# Editing a minibinder against presqualene diphosphate synthase HpnD

The target is presqualene diphosphate synthase HpnD from Rhodospirillales.

Target sequence: MTDRMDDDAAFVAAVTRAAGTSFYRGMTVLPARRRTAMYGIYAFCRAVDDIADEEAPLETKRAGLDIWRQRIDRLSEGGDDPVTRVLRDASLRYALRQADFHAVIDGMAMDAGAPIIAPDAAFLDLYCDRVASAVGRLAIRVFGEVSPDGDLVAYHLGRALQLTNILRDVGEDAARGRIYLPREALVAAAVPLDPALIVASPGLPHAMGRIGTEASGHYAEAEAAMARCAPGAVRPARMMGAAYRPLLEGMRRRGFRDPTRRPRLPAWRKALLAAQLLMFTDRRA

Starting binder sequence: SDKEKAQRQIVRAFMKVLAKVYDASGVDSRPVVKYFKENADDPEFVQFAAGFVFFALLIKSAGFLARLVDEGYKEVDKEDADNS

Modelled complex:
């Protein structure tokens, strides 16, 4: 048992190091059990994402994802390889739910098919849940929050982050023939559902503003839920929100004008930020 | 100790990520510096920094932030090499 678990921990650490050096480094300071759980979840997410992203017929991708669904279904019977053994141990230790692993697989399956163009709002909400909120639910439990409020944190923060990305990337997505904004918001603002026409549409800032309001509500609800959780367990979620919410606020201040351009700080603000960071690191270092 | 060095490197990388996010957003840095200072004395500081890296690198929707984390670590490593 202990020898097998040490070997399995070394295996998922090696896989993580090979696939994501920064993720590997970021987790090295966690207690060993929590670190191994995070490496196992990362290895899982990478494996199913690689299947969904490979150059292969859709049927081949679906078959590979179905194999993972079966492996997750049988997790309670024990794992038959280092990754599934780590996932089983993490699931028992941190009360991880098979439904959240399945959601991740299902989200990758949604990416395996045809490009997304102006999806209905229900499809977009389900997509956000599967590719962002579900991963959040797994992570927050590893950090110690297993309450329904922890689920609300993941629910709202995952949606907030994904909607922020969609707003940030409208121009780049359109250039690649994709529209992630929901059809209902586009139609209500008289925006054409054509990637070639969307950026120049006079209604686009209004449609984006509607989604920005929704994202802002999600950030607020996530903060409210975090206030009801154990502070240490939700601190990673707080930092993610703190890093991402300013991107949304910046776009909202500009009224979502010029969606093909990214905001830049004036040189004096960059200098001020650098000085503030240097003073902070000197005190902590 | 190696653990203390790793902790300082995570903090430095995180602060570089925040600098880049605020540059990209055009938003005033003062609230984030205050927030970070108020939380940096917590004995579990390392866990929340690692959790931030986890969210930034694992969630498919956080690809932008994941790139900033990679850049932050590269900058930290260069600084340590230049000062050795």
């Amino acid at each position: 048992m202990t020898d097998r678990m040490d070997d399995d921990a070394a295996f998922v650490a090696a896989v993580t190091r090979a696939a994501g050096t920064s993720f590997y480094r970021g987790m090295t300071v966690l207690p060993a059990r929590r670190r191994t759980a995070m490496y196992g979840i990362y290895a899982f997410c990478r494996a199913v994402d690689d299947i969904a992203d490979e150059e292969a017929p859709l049927e081949t991708k679906r078959a590979g994802l179905d194999i993972w669904r079966q492996r997750i279904d049988r997790l309670s019977e024990g794992g038959d390889d280092p990754v599934t053994r780590v996932l089983r141990d993490a699931s028992l230790r941190y009360a991880l739910r098979q439904a959240d692993f399945h959601a991740v697989i299902d989200g990758m399956a949604m990416d395996a098919g045809a490009p997304i163009i102006a999806p209905d709002a229900a499809f977009l909400d389900l997509y956000c849940d599967r590719v962002a909120s579900a991963v959040g639910r797994l992570a927050i439990r590893v950090f110690g929050e297993v309450s329904p409020d922890g689920d609300l944190v993941a629910y709202h923060l995952g949606r907030a982050l994904q909607l922020t990305n969609i707003l940030r990337d409208v121009g780049e997505d359109a250039a690649r023939g994709r529209i992630y904004l929901p059809r209902e918001a586009l139609v209500a603002a008289a925006v054409p559902l054509d990637p070639a026409l969307i950026v120049a549409s006079p209604g686009l800032p209004h449609a984006m503003g509607r989604i920005g309001t929704e994202a802002s509500g999600h950030y607020a609800e996530a903060e409210a839920a975090m206030a009801r959780c154990a502070p240490g367990a939700v601190r990673p979620a707080r930092m993610m929100g703190a890093a991402y919410r300013p991107l949304l606020e910046g776009m909202r201040r500009r009224g979502f004008r010029d969606p093909t351009r990214r905001p830049r700080l004036p040189a004096w603000r960059k200098a001020l930020l650098a000085a503030q960071l240097l003073m902070f690191t000197d005190r902590r270092a | 100790s190696d653990k203390e060095k790793a902790q300082r490197q995570i903090v430095r990388a995180f602060m570089k990520v925040l600098a880049k996010v605020y540059d990209a957003s055009g938003v005033d840095s003062r609230p984030v510096v205050k927030y970070f200072k108020e939380n940096a004395d917590d004995p579990e500081f390392v866990q929340f920094a690692a959790g931030f890296v986890f969210f930034a690198l694992l969630i498919k929707s956080a690809g932008f932030l994941a790139r900033l984390v990679d850049e932050g670590y590269k900058e930290v490593d260069k600084e340590d090499a230049d000062n050795s």

All structures and binding effects described here are predicted by computation, not measured in a laboratory.

## 1. L18K/V33R

The first design puts positive charges in place of binder Leu18, which rests against target Ala243, and binder Val33, which touches target Gln276.

In the L18K/V33R mutant, predicted target binding is diminished, so the starting design stays. The variant cannot be placed reliably on the target, leaving its contacts unknown. Burying a charge beside nonpolar Ala243 may be costly, but either edit could be responsible.

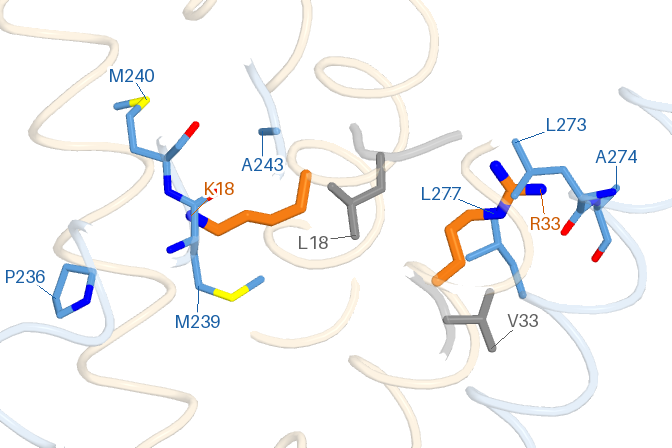
L18K/V33R laid onto the earlier design's pose near target Met239, Ala243 and Leu273, with old side chains gray, new ones orange and target residues blue. Dashes in these pictures mark polar contacts in a single prediction; the text counts only contacts that most of the models share.

## 2. R8I/D23W/K37D

Binder Arg8 has no lasting target contact, and binder Lys37 lies against target Phe280. Binder Asp23 hydrogen-bonds to the backbone of target Leu265 and forms a salt bridge with target Lys270.

Once R8I/D23W/K37D is introduced, the binder is predicted to bind more weakly, and the edits are dropped. No dependable bound structure emerges. Tryptophan cannot reproduce the aspartate's salt bridge, which may be part of the cost.

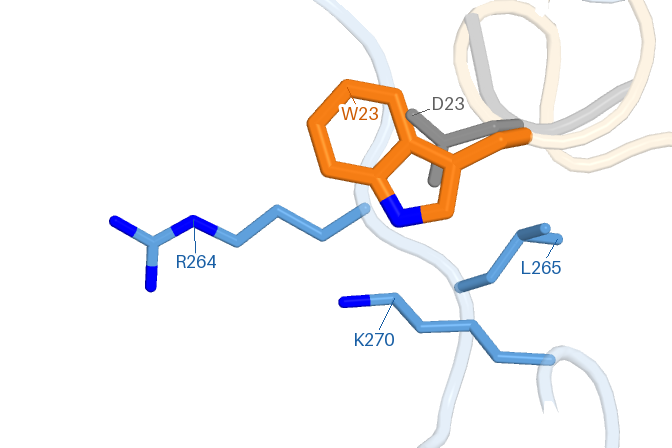
D23W beside target Arg264, Leu265 and Lys270.

## 3. F48G

This edit removes the side chain of Phe48, in the binder's third helix, which presses against target Arg235, Pro236 and Met239.

The F48G variant gains a great deal of predicted affinity and becomes the best design so far. Gly48 only grazes those residues. Elsewhere, binder Leu18 and Phe36 reach target Ala242 and binder Val21 meets target Pro246, while some packing on target Lys270 and Arg235 is lost. Glycine usually destabilizes a helix, so the gain suggests that the ring crowds this spot and that the binder seats better without it.

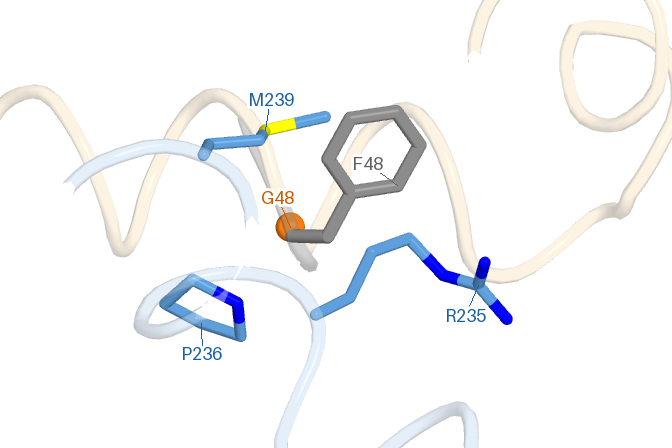
F48G beside target Arg235, Pro236 and Met239.

## 4. I10L

Ile10, in the binder's first helix, changes to its isomer leucine. In the best design so far, it only brushes target Gly26 and Met27.

I10L is predicted to be highly favorable for binding and is carried forward. Leu10 settles against target Val29, although contacts elsewhere disappear, including that of binder Phe36 with target Ala242. A better hydrophobic fit at Val29 is a plausible reason for the gain.

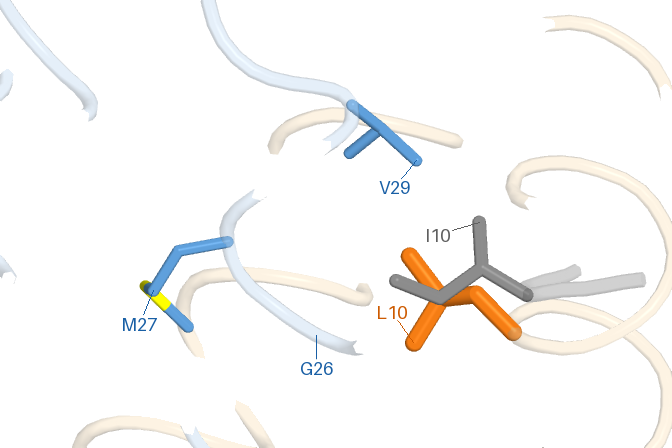
I10L with target Gly26, Met27 and Val29.

## 5. D41N/Y73L

Asp41, in a binder loop, has no persistent target contact at this stage. Tyr73, in the binder's fourth helix, lies against target Ser22 and Arg25 and hydrogen-bonds to the backbone of target Gly26.

The D41N/Y73L mutant shows diminished binding in the prediction and is set aside. Leu73 retains only the Ser22 contact, and binder Gln9 loses its hydrogen bond to target Arg25. The smaller, nonaromatic side chain may cover this patch less well, though its effect is not separated from that of D41N.

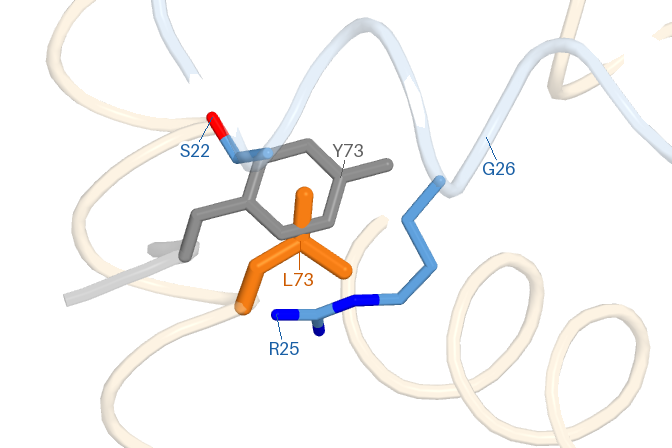
Y73L with target Ser22, Arg25 and Gly26.

## 6. A6F

An aromatic ring is added at binder Ala6, which makes only glancing contact with target Thr28 and Val29.

With A6F introduced, the design becomes a weaker binder in the model, so alanine stays. Phe6 touches the same residues just as lightly, and the contacts do not explain the loss.

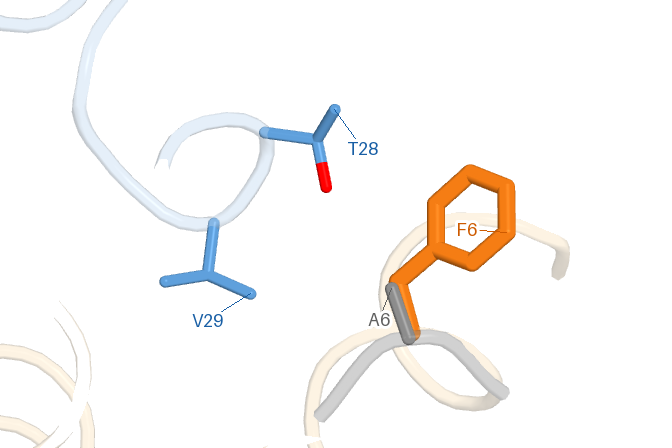
A6F near target Thr28 and Val29.

## 7. K20M

Methionine replaces Lys20, a residue of the binder's first helix with no stable partner on the target.

The K20M variant loses predicted affinity and is not kept. This happens even though Met20 reaches target Leu265 and binder Leu65 meets target Ala243. The cause is unclear, but added contacts evidently do not ensure a better design.

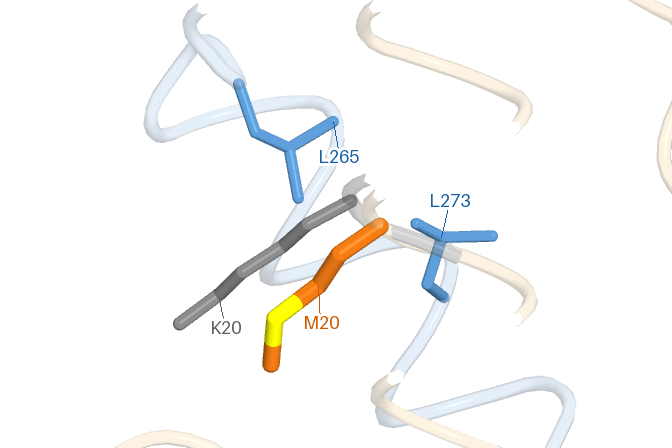
K20M near target Leu265 and Leu273.

## 8. L10V/S25N/L57E

Before these edits, binder Leu10 touches target Val29, binder Ser25 touches target Pro246, and binder Leu57 lies against target Ser22 and Phe23.

L10V/S25N/L57E is computed to be favorable for binding, and all three edits are carried forward. Val10 keeps the Val29 contact, Glu57 stays against Phe23, and Asn25 extends from Pro246 to target Leu247 and Gly250. Binder Glu44 and Gln47 also engage target Gly232. Asparagine's longer reach may help, but the gain belongs to the combination.

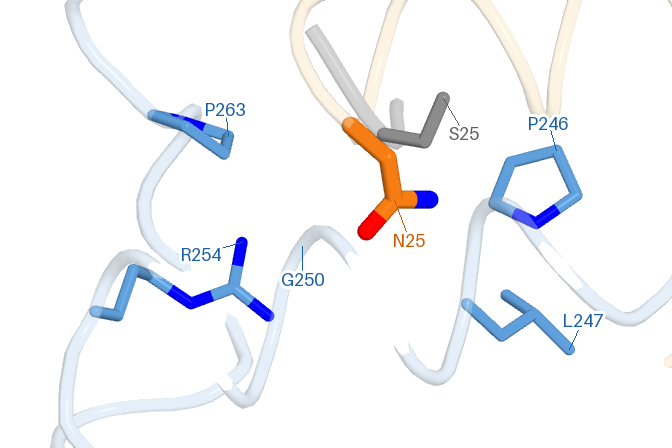
S25N with target Pro246, Leu247 and Gly250.

## 9. Q7F/G48I

Hydrophobic side chains replace binder Gln7, which rests on target Val29, and binder Gly48, which skims target Arg235, Pro236 and Met239.

In the Q7F/G48I mutant, modelled binding is sharply diminished, and both edits are discarded. Phe7 still meets Val29, and Ile48 presses on Arg235 and Met239, while contacts with target Gly232, Ala274 and Asp282 vanish. Renewed crowding at position 48 would agree with the F48G result, although Q7F may also contribute.

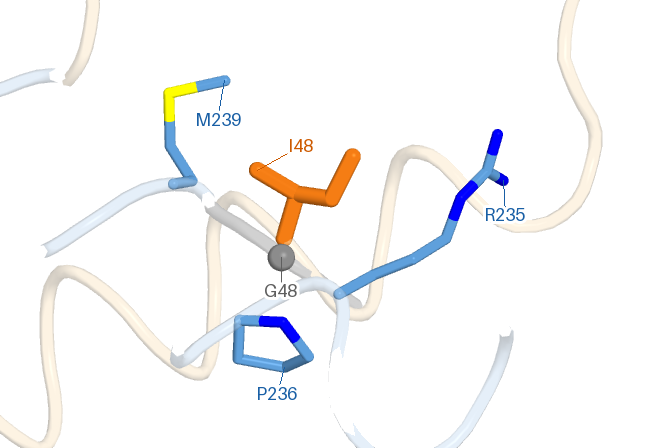
G48I beside target Arg235, Pro236 and Met239.

## 10. Q7V

Binder Gln7, in contact with target Val29, now changes alone to valine.

Once Q7V is introduced, the design is expected to be a much weaker binder, so glutamine stays. Val7 also touches Val29, so the contacts offer no explanation. Glutamine's length, polarity or greater helix propensity may matter here.

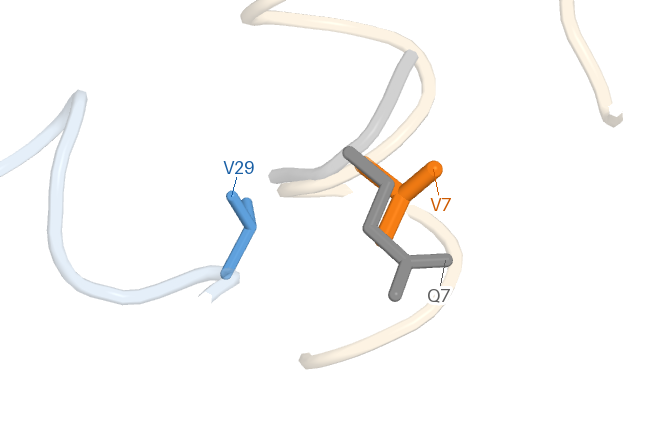
Q7V next to target Val29.

## 11. F14V/V46A

Two binder side chains shrink: Phe14, which leans on target Met239 from the first helix, and Val46, which meets target Val29 from the third.

The F14V/V46A variant gains predicted affinity and becomes the best design so far. Val14 and Ala46 hardly reach those partners. Instead, binder Glu44 makes a backbone hydrogen bond with target Arg235, binder Phe45 meets target Met239, and binder Gln47 meets target Pro31. Contacts with target Gly232, Leu278 and Thr281 are lost. Together, the smaller residues may let the third helix settle closer.

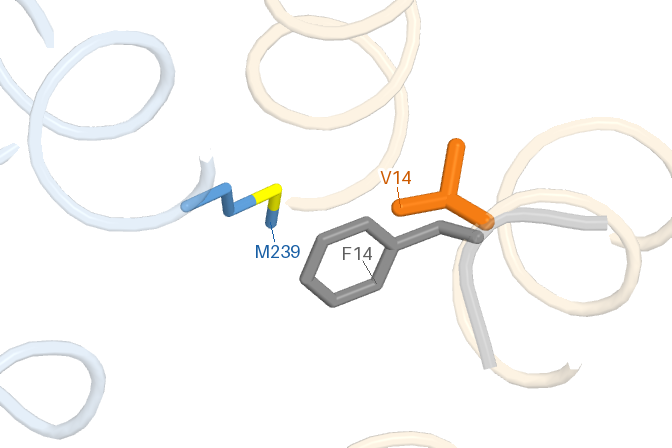
F14V next to target Met239.

## 12. D70E

Binder Asp70, which hydrogen-bonds to target Ser22 from the fourth helix, is lengthened by one methylene group.

D70E is predicted to be about neutral for binding and is not adopted. Glu70 loses the hydrogen bond and scarcely reaches Ser22. The bond probably contributes little, perhaps because water can replace it.

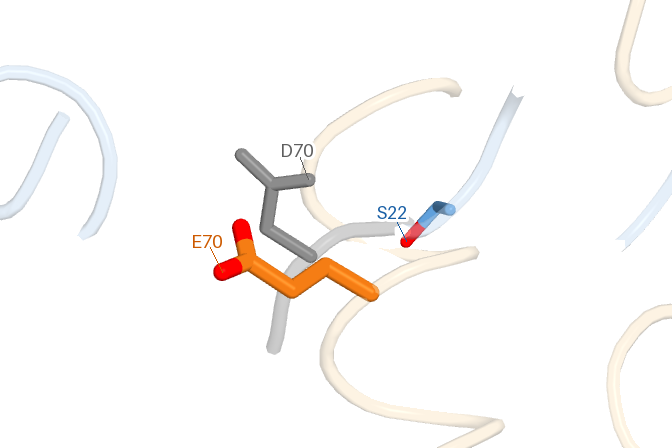
D70E next to target Ser22.

## 13. L58I

Isoleucine replaces Leu58, in the binder's third helix, which nestles among target Phe23, Ile41, Tyr42 and Cys45.

In the L58I mutant, computed binding is essentially preserved, and leucine stays. Ile58 keeps Tyr42 and Cys45 but trades the others for target Val135, while binder Val53 picks up Phe23. The pocket appears to accept either shape.

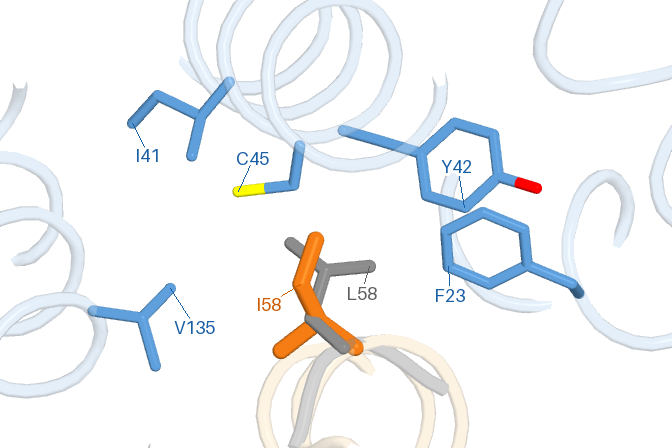
L58I among target Phe23, Ile41, Tyr42, Cys45 and Val135.

## 14. Y35L/F64D/V69N

Binder Tyr35 has no consistent target contact at this point, and binder Val69 just brushes target Ser22. Phe64, in the binder's fourth helix, sits against target Arg168, Tyr244 and Leu247.

Once Y35L/F64D/V69N is introduced, predicted binding becomes far weaker, and the edits are dropped. Leu35 reaches target Leu278, and Asn69 remains marginal. Asp64 forms a salt bridge with Arg168 but gives up Tyr244 and Leu247, and hydrogen bonds to target Ala242 and Arg235 disappear. The charge pair probably cannot repay the lost hydrophobic packing, though F64D is not tested alone.

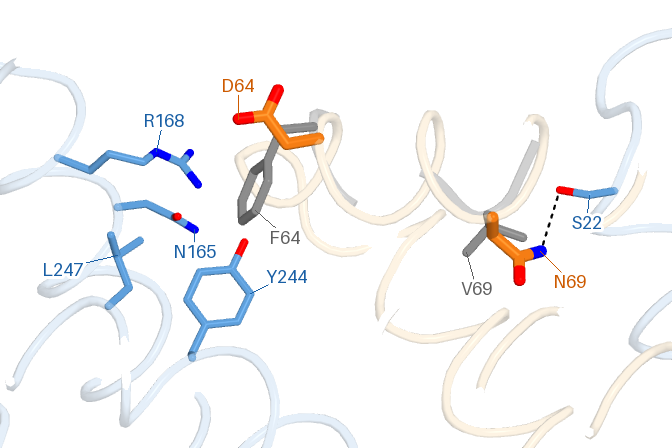
F64D/V69N with target Ser22, Arg168, Tyr244 and Leu247.

## 15. Q47E/L58N/Y73F

Binder Gln47 touches target Leu30 and Pro31 and hydrogen-bonds to target Arg34. Binder Leu58 occupies the pocket around target Tyr42, and binder Tyr73 lies against target Ser22 and Arg25.

The Q47E/L58N/Y73F variant roughly keeps its predicted affinity and is not adopted. Glu47 forms a salt bridge with Arg34, Asn58 retains only Tyr42, and Phe73 preserves the tyrosine's packing. The salt bridge may offset poorer pocket filling, or each edit may matter little.

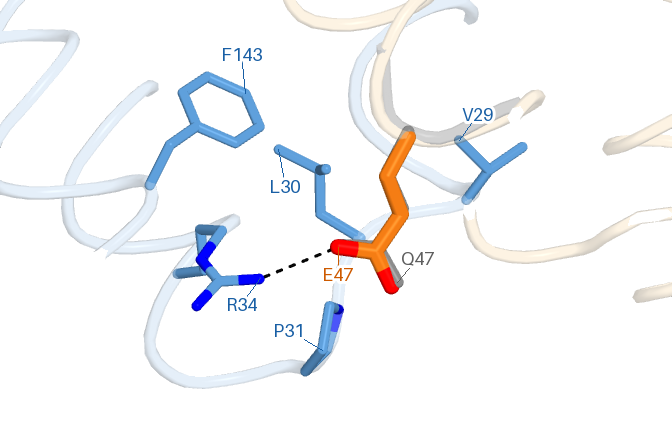
Q47E with target Leu30, Pro31 and Arg34.

## What the target wants from a binder

The best design overall is design 11, which carries I10V/F14V/S25N/V46A/F48G/L57E relative to the start and is predicted to bind far better.

Final binder sequence: SDKEKAQRQVVRAVMKVLAKVYDANGVDSRPVVKYFKENADDPEFAQGAAGFVFFAELIKSAGFLARLVDEGYKEVDKEDADNS

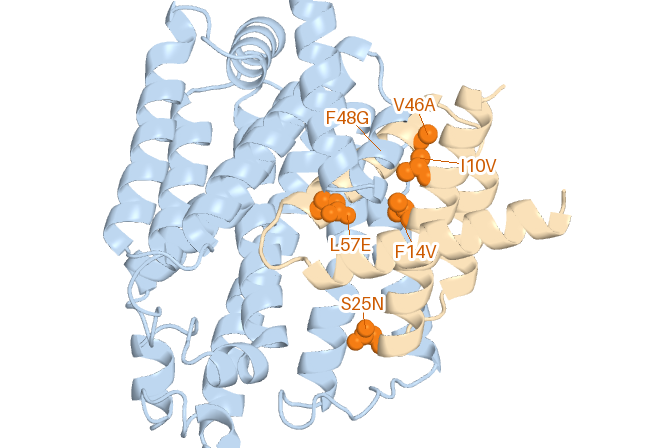
The whole final complex, with the target pale blue, the binder pale orange and side chains that differ from the start as orange spheres.

The predictions favor a hydrophobic core on the binder's third and fourth helices. Binder Phe52 and Phe55 cover the region around target Met240, binder Phe54 and Leu58 meet target Phe23 and Ile41, and binder Phe64 and Leu65 meet target Tyr244. Between these helices, binder Lys60 pairs with target Asp49, Asp53 and Asp111, and binder Ser61 hydrogen-bonds to target Gln162 and Asn165. Of these binder positions, only 58, which appears tolerant, and 64 are tested by edits.

Around this core, the predictions favor glycine at binder position 48, glutamine at 7, and leucine or valine at 10 against target Val29. Smaller residues at 14 and 46 are favored as a pair, and Asn25 and Glu57 in combination with Val10. Combined edits also suggest keeping binder Leu18, Asp23 and aromatic rings at 64 and 73.

The predictions disfavor bulk at binder position 48, phenylalanine at 6, valine at 7, methionine at 20 and, less certainly, charges at 18 and 64. On this target, leaving the third helix room to seat appears to matter more than adding contacts.